Engineer: The surface our nanobody covers is a patch of strands and adjoining loops on a DUF1653 domain-containing protein, with aromatic side chains lying beside charged ones.

The target is: MTTMKKPDIGTKMYFVCEHLYCIPNHAGPVKEYCVCEAEVVGFFTGGYTEVQLVGDDPNGHRTPYYFKLSEIGERVFYAPEEAAGYAQTLTVRYERIWGWLGAPDIPMRRPWENLLKSRKEGTT

The starting binder is: QLQLVESGGGLVQAGGSMRLSCAASGSISDYDFGWHRQAPGKQRELVAAIDDEITAYDDSVKGRFTISRDNTKNTVYLQMNSLKVEDTAVYYCARRDSSSSSFDYWGQGTQVTVSS

The two are predicted to dock like this:
């Protein structure tokens, strides 16, 4: 894999956001992972490249986000299902830690799940 | 618990220079920093960022501004040269955990005014 090239201005990209919510009778909030969409609007360059994106935060407010170019494919993605796969990984890890903390068996919300589809293209 | 305090702002004529400092109340070694600015009626925008000793700049300030850090003094700097009226803004120092997309601690800001 070569060094990632800068995405074009206007490109939509996807990354995992954290939300906090409360469960009745729980000591504190529980986090959920969701997929946020943002659009590339600019760059900061020098010894490395910072990519600026703008999109709605989970509350609907237009928000700037900043990622290093080297994080494309690791924390920020071109496809929403890639971000959802990362969100799934983070969710499973968090559920394991949650269980070790003695939390009740409470269904965790998985807002990213609808972005993961069955593979239908395994023909080649 | 962490505090960031900016200093060094003021009035300067176009073409002049100014150095901003951002003093942290604790260790800065494990964090990235950014200088942001907010002009009247505009959104606050990142202008320079530093990851360890590696820097990145908005095109509008590249070649004129230099961000740096001194981890032994827990201080981040912004050297601003060849200042333009368009650089007039409140300048904020902000901290980011290196794995985060967001700056989580902000100073109160220091005013920089560039007169023609």
């Amino acid at each position: 894999m070569t060094t990632m090239k800068k995405p074009d201005i206007g490109t939509k990209m996807y990354f995992v956001c954290e939300h906090l919510y409360c469960i009745p009778n729980h000591a504190g909030p529980v986090k959920e992972y969701c997929v946020c969409e943002a659009e590339v609007v600019g760059f900061f360059t020098g010894g490395y490249t910072e990519v600026q994106l703008v999109g709605d935060d989970p509350n609907g407010h237009r928000t700037p986000y900043y990622f290093k170019l080297s994080e494309i494919g690791e924390r920020v993605f071109y496809a929403p299902e890639e971000a959802a796969g990362y969100a799934q990984t983070l969710t499973v890890r968090y559920e394991r830690i949650w269980g070790w903390l003695g939390a009740p068996d409470i269904p965790m919300r998985r807002p990213w799940e609808n972005l993961l589809k069955s593979r239908k293209e395994g023909t080649t | 618990q962490l505090q960031l305090v900016e200093s060094g702002g003021g009035l300067v004529q176009a073409g002049g220079s100014m150095r901003l400092s951002c003093a942290a109340s604790g260790s800065i070694s494990d964090y990235d920093f950014g200088w942001h600015r907010q002009a009247p009626g505009k959104q606050r925008e990142l202008v320079a960022a530093i990851d360890d000793e590696i820097t990145a700049y908005d095109d509008s300030v590249k070649g004129r501004f230099t961000i740096s850090r001194d981890n032994t003094k827990n201080t981040v700097y912004l050297q601003m040269n060849s200042l333009k009226v368009e650089d007039t803004a409140v300048y904020y120092c902000a901290r980011r955990d290196s794995s985060s997309s967001s700056f989580d601690y902000w100073g109160q800001g220091t005013q920089v005014t560039v007169s023609s």

Analyst: Numbering runs sequentially along each chain, with no antibody scheme, and every mutation is in the binder. All structures and outcomes here are computed predictions, not laboratory measurements. Each variant is compared with the parent sequence, meaning the best design up to that point.

Engineer: Binder Ser101, in CDR3, makes a backbone-to-backbone hydrogen bond with target Tyr66 and rests against target Phe67. Say we engineer in Ser101Asn. Gain, loss, or no real change in binding?

Analyst: A predicted loss. The variant has no reliable docked arrangement, so its contacts are unknown. The longer polar amide may fit poorly where the two backbones meet.

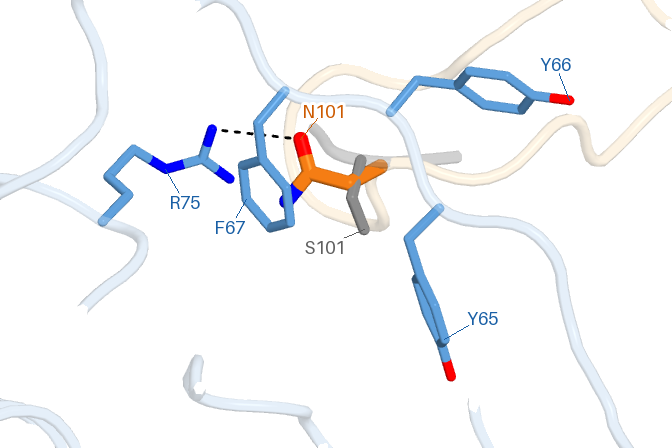
Ser101Asn, with the old side chain in gray, the new one in orange, and target Tyr65, Tyr66, Phe67 and Arg75 in blue. Throughout, dashed lines are the polar contacts of just the one model drawn; the text counts only contacts that most of the models share.

Engineer: In CDR2, binder Asp51 lies against target Tyr48 and Lys68, forming a salt bridge with the lysine. Is Asp51Glu a gain-of-affinity substitution?

Analyst: No, it sharply reduces predicted affinity, and the binder cannot be placed with confidence. Glutamate keeps the charge but adds a methylene, which suggests that the reach of the acid matters here.

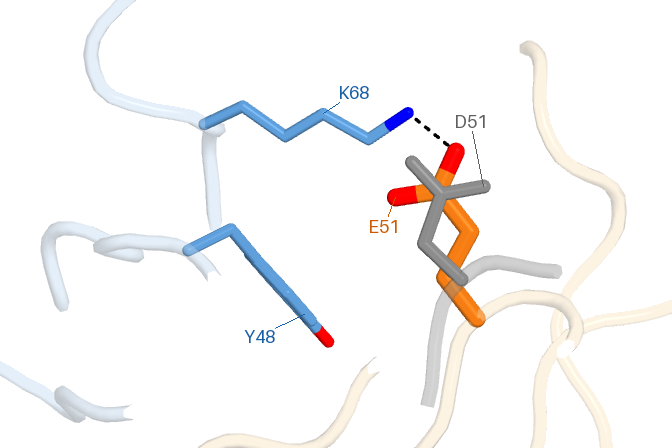
Asp51Glu beside target Tyr48 and Lys68.

Engineer: Binder Tyr57, also in CDR2, hydrogen-bonds through its backbone to that of target Thr45. Say whether Tyr57Glu raises binding.

Analyst: It doesn't; it lowers predicted binding and leaves the docking uncertain. Glutamate could in principle make the same backbone bond, so that contact doesn't explain the loss.

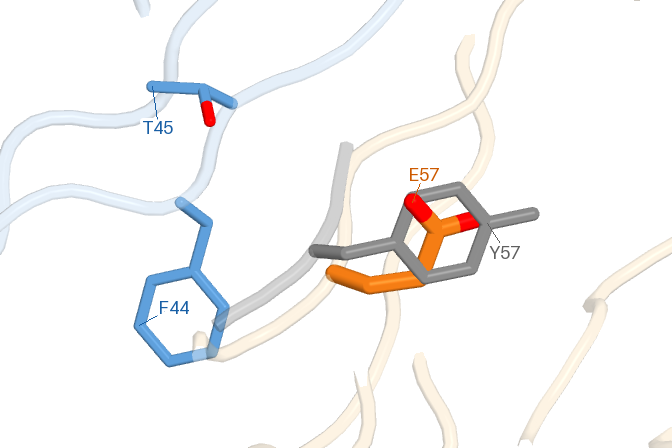
Tyr57Glu near target Phe44 and Thr45.

Engineer: Take Asp51Gln + Arg96Leu + Ser101Trp. Binder Asp51 and Ser101 have the contacts we discussed, while Arg96, in CDR3, forms a salt bridge with target Glu50 and sits near the like charge of target Lys68. Does the combination damage binding?

Analyst: It does; modelled binding suffers badly, and no dependable complex emerges. Removing both salt bridges while adding a bulky ring is a plausible cause, but the blame cannot be divided among the mutations.

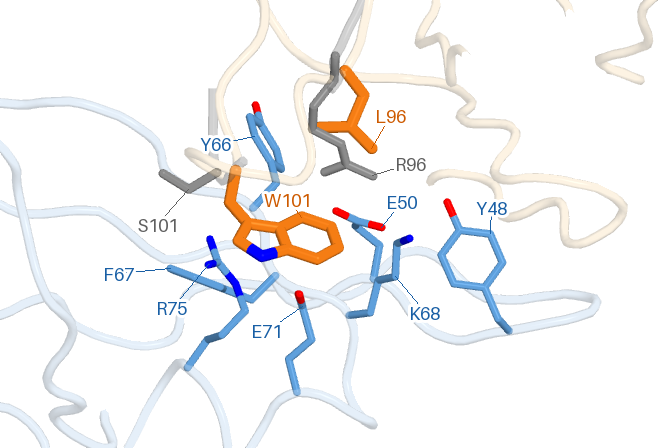
Ser101Trp and Arg96Leu laid onto the parent's pose, with target Glu50, Tyr66, Phe67 and Lys68.

Engineer: The backbone of binder Ser99, in CDR3, hydrogen-bonds to target Arg75. Does Ser99Gly gain or lose affinity compared with the parent sequence?

Analyst: It gains predicted affinity and becomes the parent sequence. Glycine keeps the same bond, so the contacts offer no explanation. Extra backbone freedom might help the loop settle in this particular sequence.

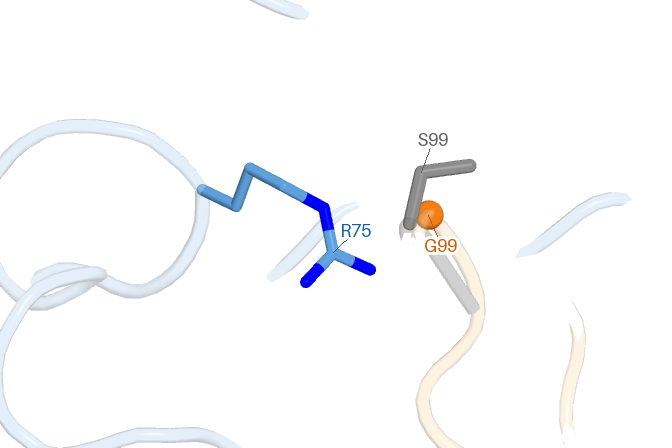
Ser99Gly next to target Arg75.

Engineer: Binder Ala56, in CDR2, nestles against target Phe44, Thr45 and Tyr48. Any binding penalty from Ala56Leu?

Analyst: None predicted, and no bonus either, so alanine stays. Leucine also reaches target Gly46 and Glu50, and binder Asp51 gains a hydrogen bond to target Tyr48. However, target Lys68 loses its salt bridge with binder Asp32 and its packing with Asp51, and binder Arg96 loses a hydrogen bond to the target Tyr66 backbone. These changes may cancel out.

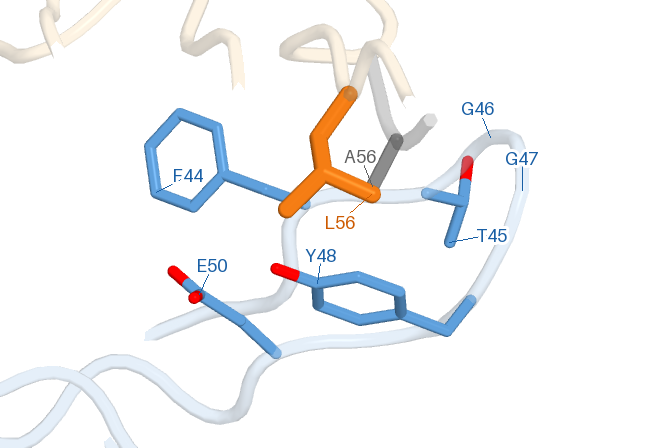
Ala56Leu among target Phe44, Thr45, Gly46, Tyr48 and Glu50.

Engineer: Binder Ala49, in CDR2, only grazes target Tyr48. Say we introduce Ala49Met. Gain, loss, or no real change?

Analyst: A gain in computed binding, and Met49 joins Gly99 in the parent sequence. Methionine lies against target Glu50. Its long, flexible side chain probably fills space that alanine leaves empty.

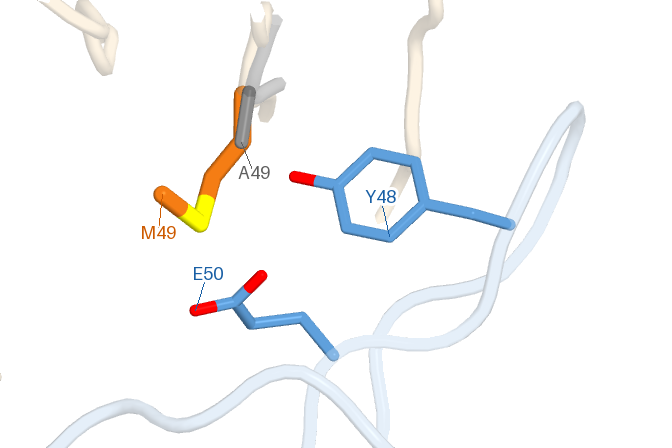
Ala49Met with target Tyr48 and Glu50.

Engineer: Binder Ser101 now touches target Tyr65 and Phe67, alongside its backbone bond to Tyr66. Is Ser101Val a gain-of-affinity substitution?

Analyst: No, predicted affinity is essentially unchanged, and serine stays. Valine preserves the backbone bond and the Tyr65 contact, trading target Phe67 for Phe15. Given the asparagine result, a compact side chain seems easier to accommodate here.

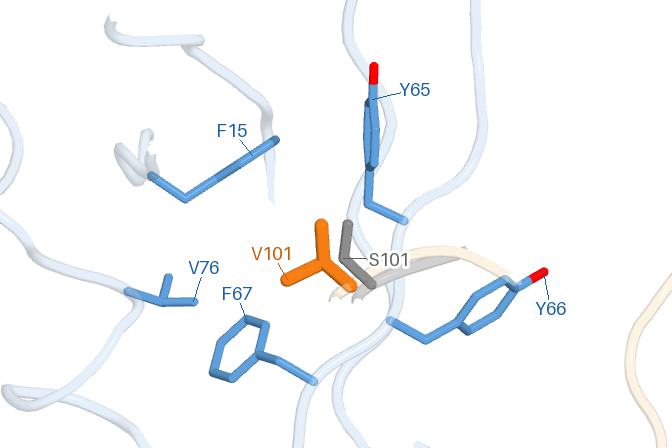
Ser101Val among target Phe15, Tyr65, Tyr66 and Phe67.

Engineer: Binder Gly99 has that backbone bond to target Arg75. Say whether Gly99Pro raises binding.

Analyst: It doesn't; predicted binding falls. The bond survives, so the cause presumably lies elsewhere. Proline's ring restricts the backbone and may strain CDR3.

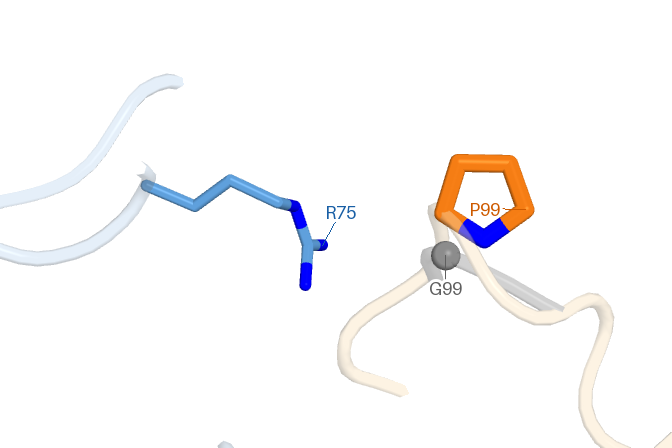
Gly99Pro beside target Arg75.

Engineer: With Met49 in the binder, its Ala56 still contacts target Phe44, Thr45 and Tyr48. Assess whether Ala56Leu damages binding in this background.

Analyst: It does; binding is expected to suffer. Leucine again adds target Gly46 and Glu50, while binder Asp51 gains a hydrogen bond to target Tyr48 and stops packing against Lys68. Binder Met49 already reaches Glu50, so the two larger side chains may compete for room. A mutation tolerated in one parent can be costly in another.

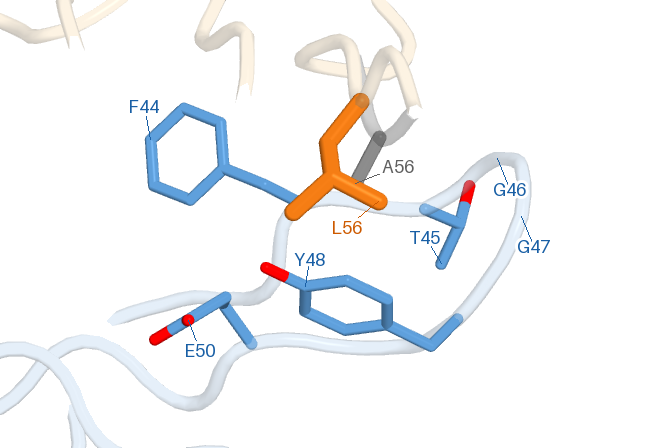
Ala56Leu with target Phe44, Thr45, Gly46, Tyr48 and Glu50.

Engineer: At that same alanine, against target Phe44, Thr45 and Tyr48, does Ala56Gln gain or lose affinity?

Analyst: It loses a great deal of predicted affinity. Glutamine keeps those neighbours and hydrogen-bonds to target Tyr48, and binder Asp51 changes contacts as it does with leucine. The new bonds probably fail to repay the cost of wedging a polar amide between aromatic rings.

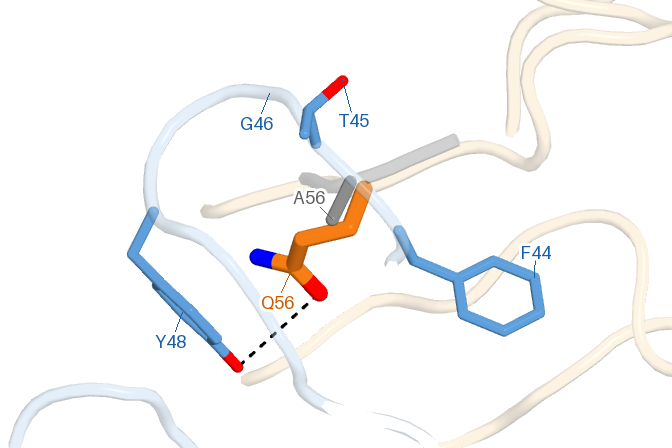
Ala56Gln among target Phe44, Thr45, Gly46 and Tyr48.

Engineer: Back to binder Tyr57 and its backbone pairing with target Thr45. Any penalty from Tyr57Asp?

Analyst: None in the prediction, and no bonus, so tyrosine stays. The pairing holds, and binder Lys62 adds a hydrogen bond to the Thr45 backbone. The ring appears dispensable, and negative charge alone is unlikely to explain the glutamate result in the earlier parent.

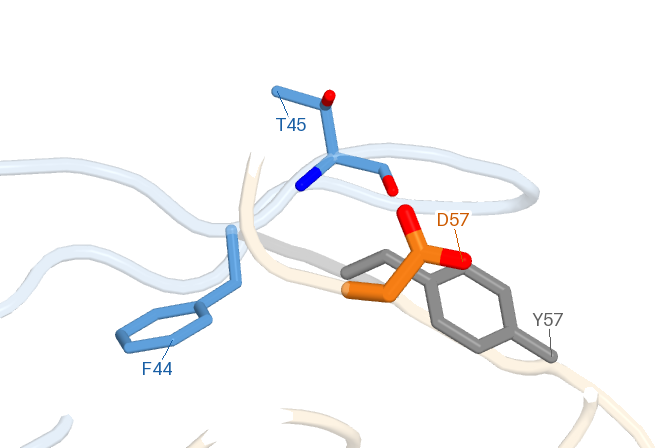
Tyr57Asp near target Phe44 and Thr45.

Engineer: Binder Met49 leans on target Glu50. Say we put in Met49Tyr. Gain, loss, or no real change?

Analyst: A large predicted loss, with no trustworthy placement of the binder. A space that accepts flexible methionine may be unable to take a broad, rigid ring.

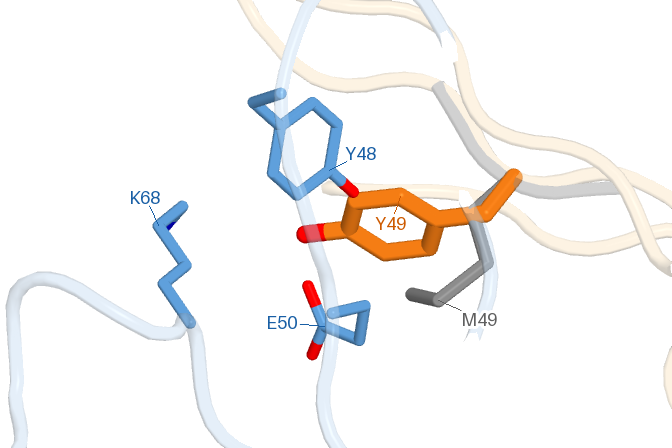
Met49Tyr laid onto the parent's pose, with target Tyr48, Glu50 and Lys68.

Engineer: In the binder's CDR2, Asp52 has no consistent target contact, while Thr55 and Tyr57 pair with the backbones of target Gly47 and Thr45. Is Asp52Ser + Thr55Ala + Tyr57Val a gain-of-affinity combination?

Analyst: No, it greatly reduces computed affinity. Both backbone bonds disappear: Ser52 and Ala55 make no lasting contact, and Val57 only brushes target Phe44 and Gly46. Binder Met49 leaves target Glu50, and binder Asp51 loses its salt bridge to target Lys68. New contacts form, from binder His36 to target Tyr66 and from binder Asp58 and Asp59 to target Thr45. That suggests a shift into a poorer position, though no single mutation can be blamed.

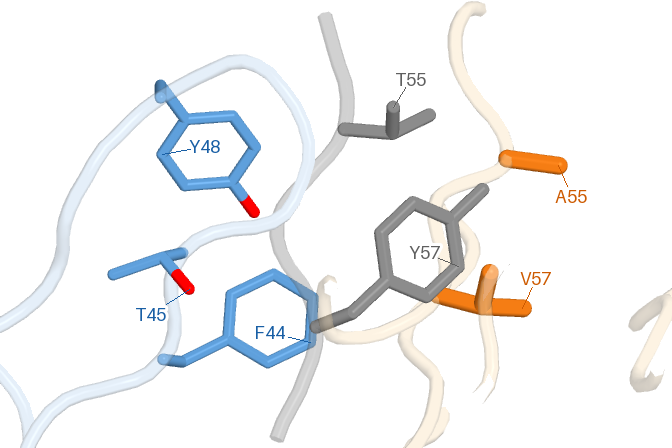
Tyr57Val and Thr55Ala with target Phe44, Thr45 and Tyr48.

Engineer: Binder Gly99 still bonds to target Arg75 through its backbone. Say whether the reversion Gly99Ser raises binding.

Analyst: It doesn't; predicted binding is flat, and glycine stays. Serine makes the same bond. Glycine's earlier advantage doesn't show with Met49 present, so it may depend on the surrounding sequence.

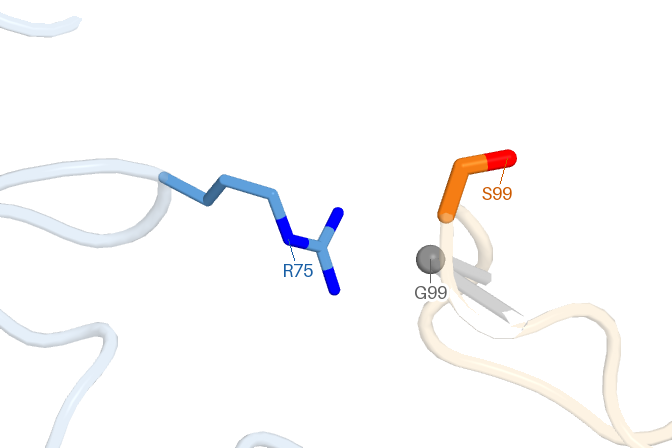
Gly99Ser next to target Arg75.

Engineer: Binder Phe103, in CDR3, sits against target Tyr66. Assess whether Phe103Leu damages binding.

Analyst: It does; modelled binding suffers severely, and the complex becomes uncertain. Leucine is hydrophobic too, so the size and flat face of the phenyl ring are probably what suit this tyrosine.

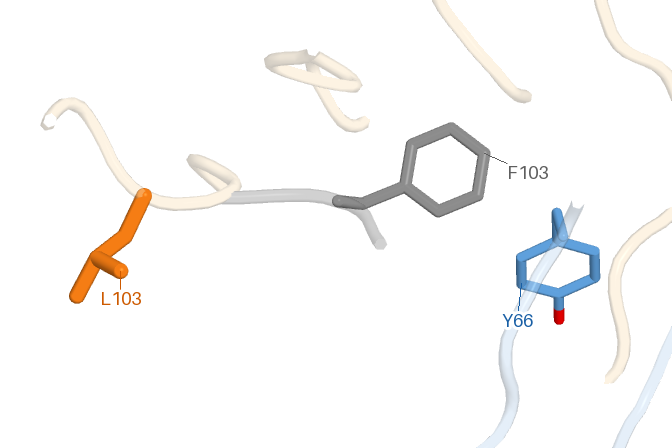
Phe103Leu laid onto the parent's pose, beside target Tyr66.

Engineer: Consider Ile54Asp + Arg96Lys + Gly99Tyr. Binder Ile54, in CDR2, touches target Gly47 and Tyr48. Binder Arg96 forms a salt bridge with target Glu50, bonds to the Tyr66 backbone and lies near Lys68, while binder Gly99 bonds to target Arg75. Does this variant gain or lose affinity?

Analyst: It gains predicted affinity, and all three mutations enter the parent sequence. Asp54 and Tyr99 keep their predecessors' contacts, and binder Ser100 adds a backbone hydrogen bond to target Arg75. Lys96 gives up arginine's salt bridge and hydrogen bond, rests against target Tyr66, and sits near the positive charge of Arg75 instead of Lys68. CDR3 may be better seated, but no mutation can be credited alone.

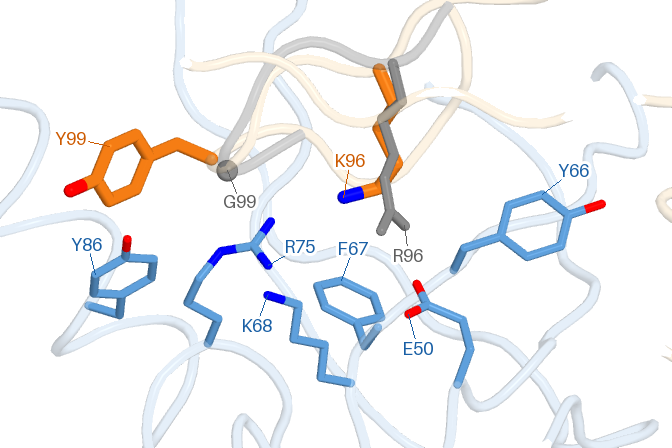
Arg96Lys and Gly99Tyr with target Glu50, Tyr66, Lys68 and Arg75.

Engineer: In this parent, binder Ala56 remains against target Phe44, Thr45 and Tyr48. Any binding penalty from Ala56Gln now?

Analyst: Yes, a heavy predicted penalty, and this time no convincing binding mode emerges. Similar losses in two backgrounds suggest that the site itself is ill suited to a long polar side chain.

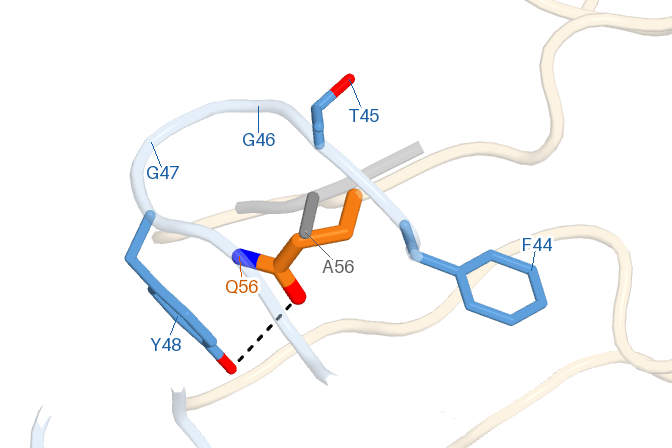
Ala56Gln beside target Phe44, Thr45, Gly46, Gly47 and Tyr48.

Engineer: Binder Tyr57 still pairs with the backbone of target Thr45. Say we make Tyr57Leu. Gain, loss, or no real change?

Analyst: No real change in expected binding, so tyrosine stays. Leucine keeps the backbone bond, and binder Asp51 picks up contact with target Tyr48. As with aspartate, the side chain seems to matter little provided the pairing survives.

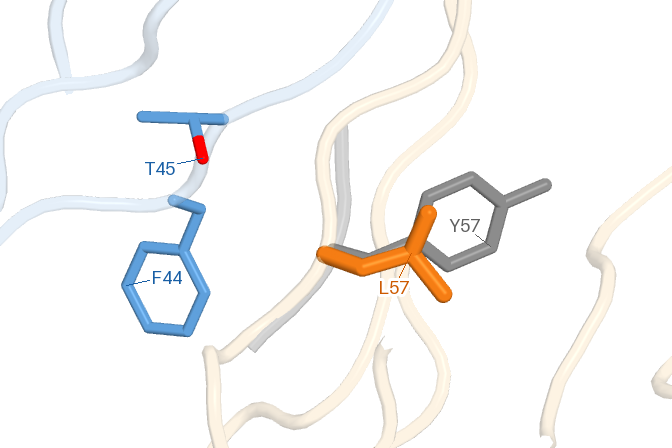
Tyr57Leu near target Phe44 and Thr45.

Engineer: Which design comes out best overall?

Analyst: The one carrying Ala49Met + Ile54Asp + Arg96Lys + Ser99Tyr relative to the start. It is predicted to bind far better than the starting binder, and its interface is modelled with confidence.

Its sequence is: QLQLVESGGGLVQAGGSMRLSCAASGSISDYDFGWHRQAPGKQRELVAMIDDEDTAYDDSVKGRFTISRDNTKNTVYLQMNSLKVEDTAVYYCARKDSYSSSFDYWGQGTQVTVSS

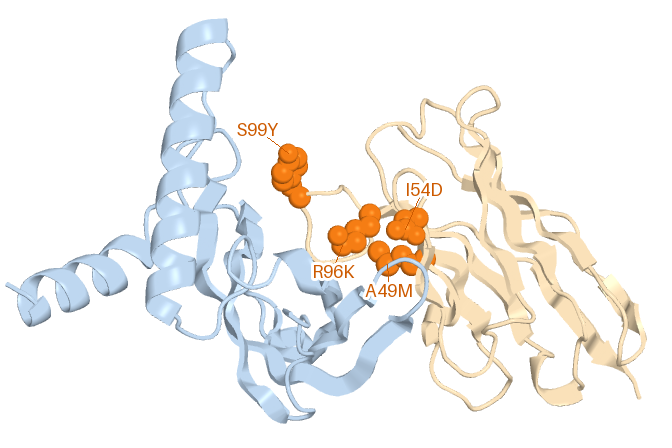
The whole final complex, with the target in pale blue, the binder in pale orange, and side chains that differ from the start as orange spheres.

Engineer: So what does this target want from a binder?

Analyst: The predictions favor backbone pairing in two places: binder Thr55 and Tyr57 with target Gly47 and Thr45, and binder Ser101 with target Tyr66. The backbones of binder residues 99 and 100 also engage target Arg75. Binder Leu46, Asp58 and Lys62 add contacts around target Phe44, Thr45 and Tyr66, though no variant tests them.

For binder side chains, they favor a short acid at 51 facing target Lys68, an aromatic ring at 103 against target Tyr66, and flexible methionine at 49 reaching target Glu50. Alanine suits 56, especially alongside that methionine, and compact serine or valine suits 101. Position 57 accepts tyrosine, aspartate or leucine. Asp54, Lys96 and Tyr99 are supported only as a set.

They disfavor lengthening the acid at 51, tyrosine at 49, leucine at 103, bulk and particularly glutamine at 56, asparagine at 101, proline at 99 and, in the starting background, glutamate at 57. Above all, they favor keeping the backbone pairing and the fit around it, since added contacts alone do not reliably improve predicted binding.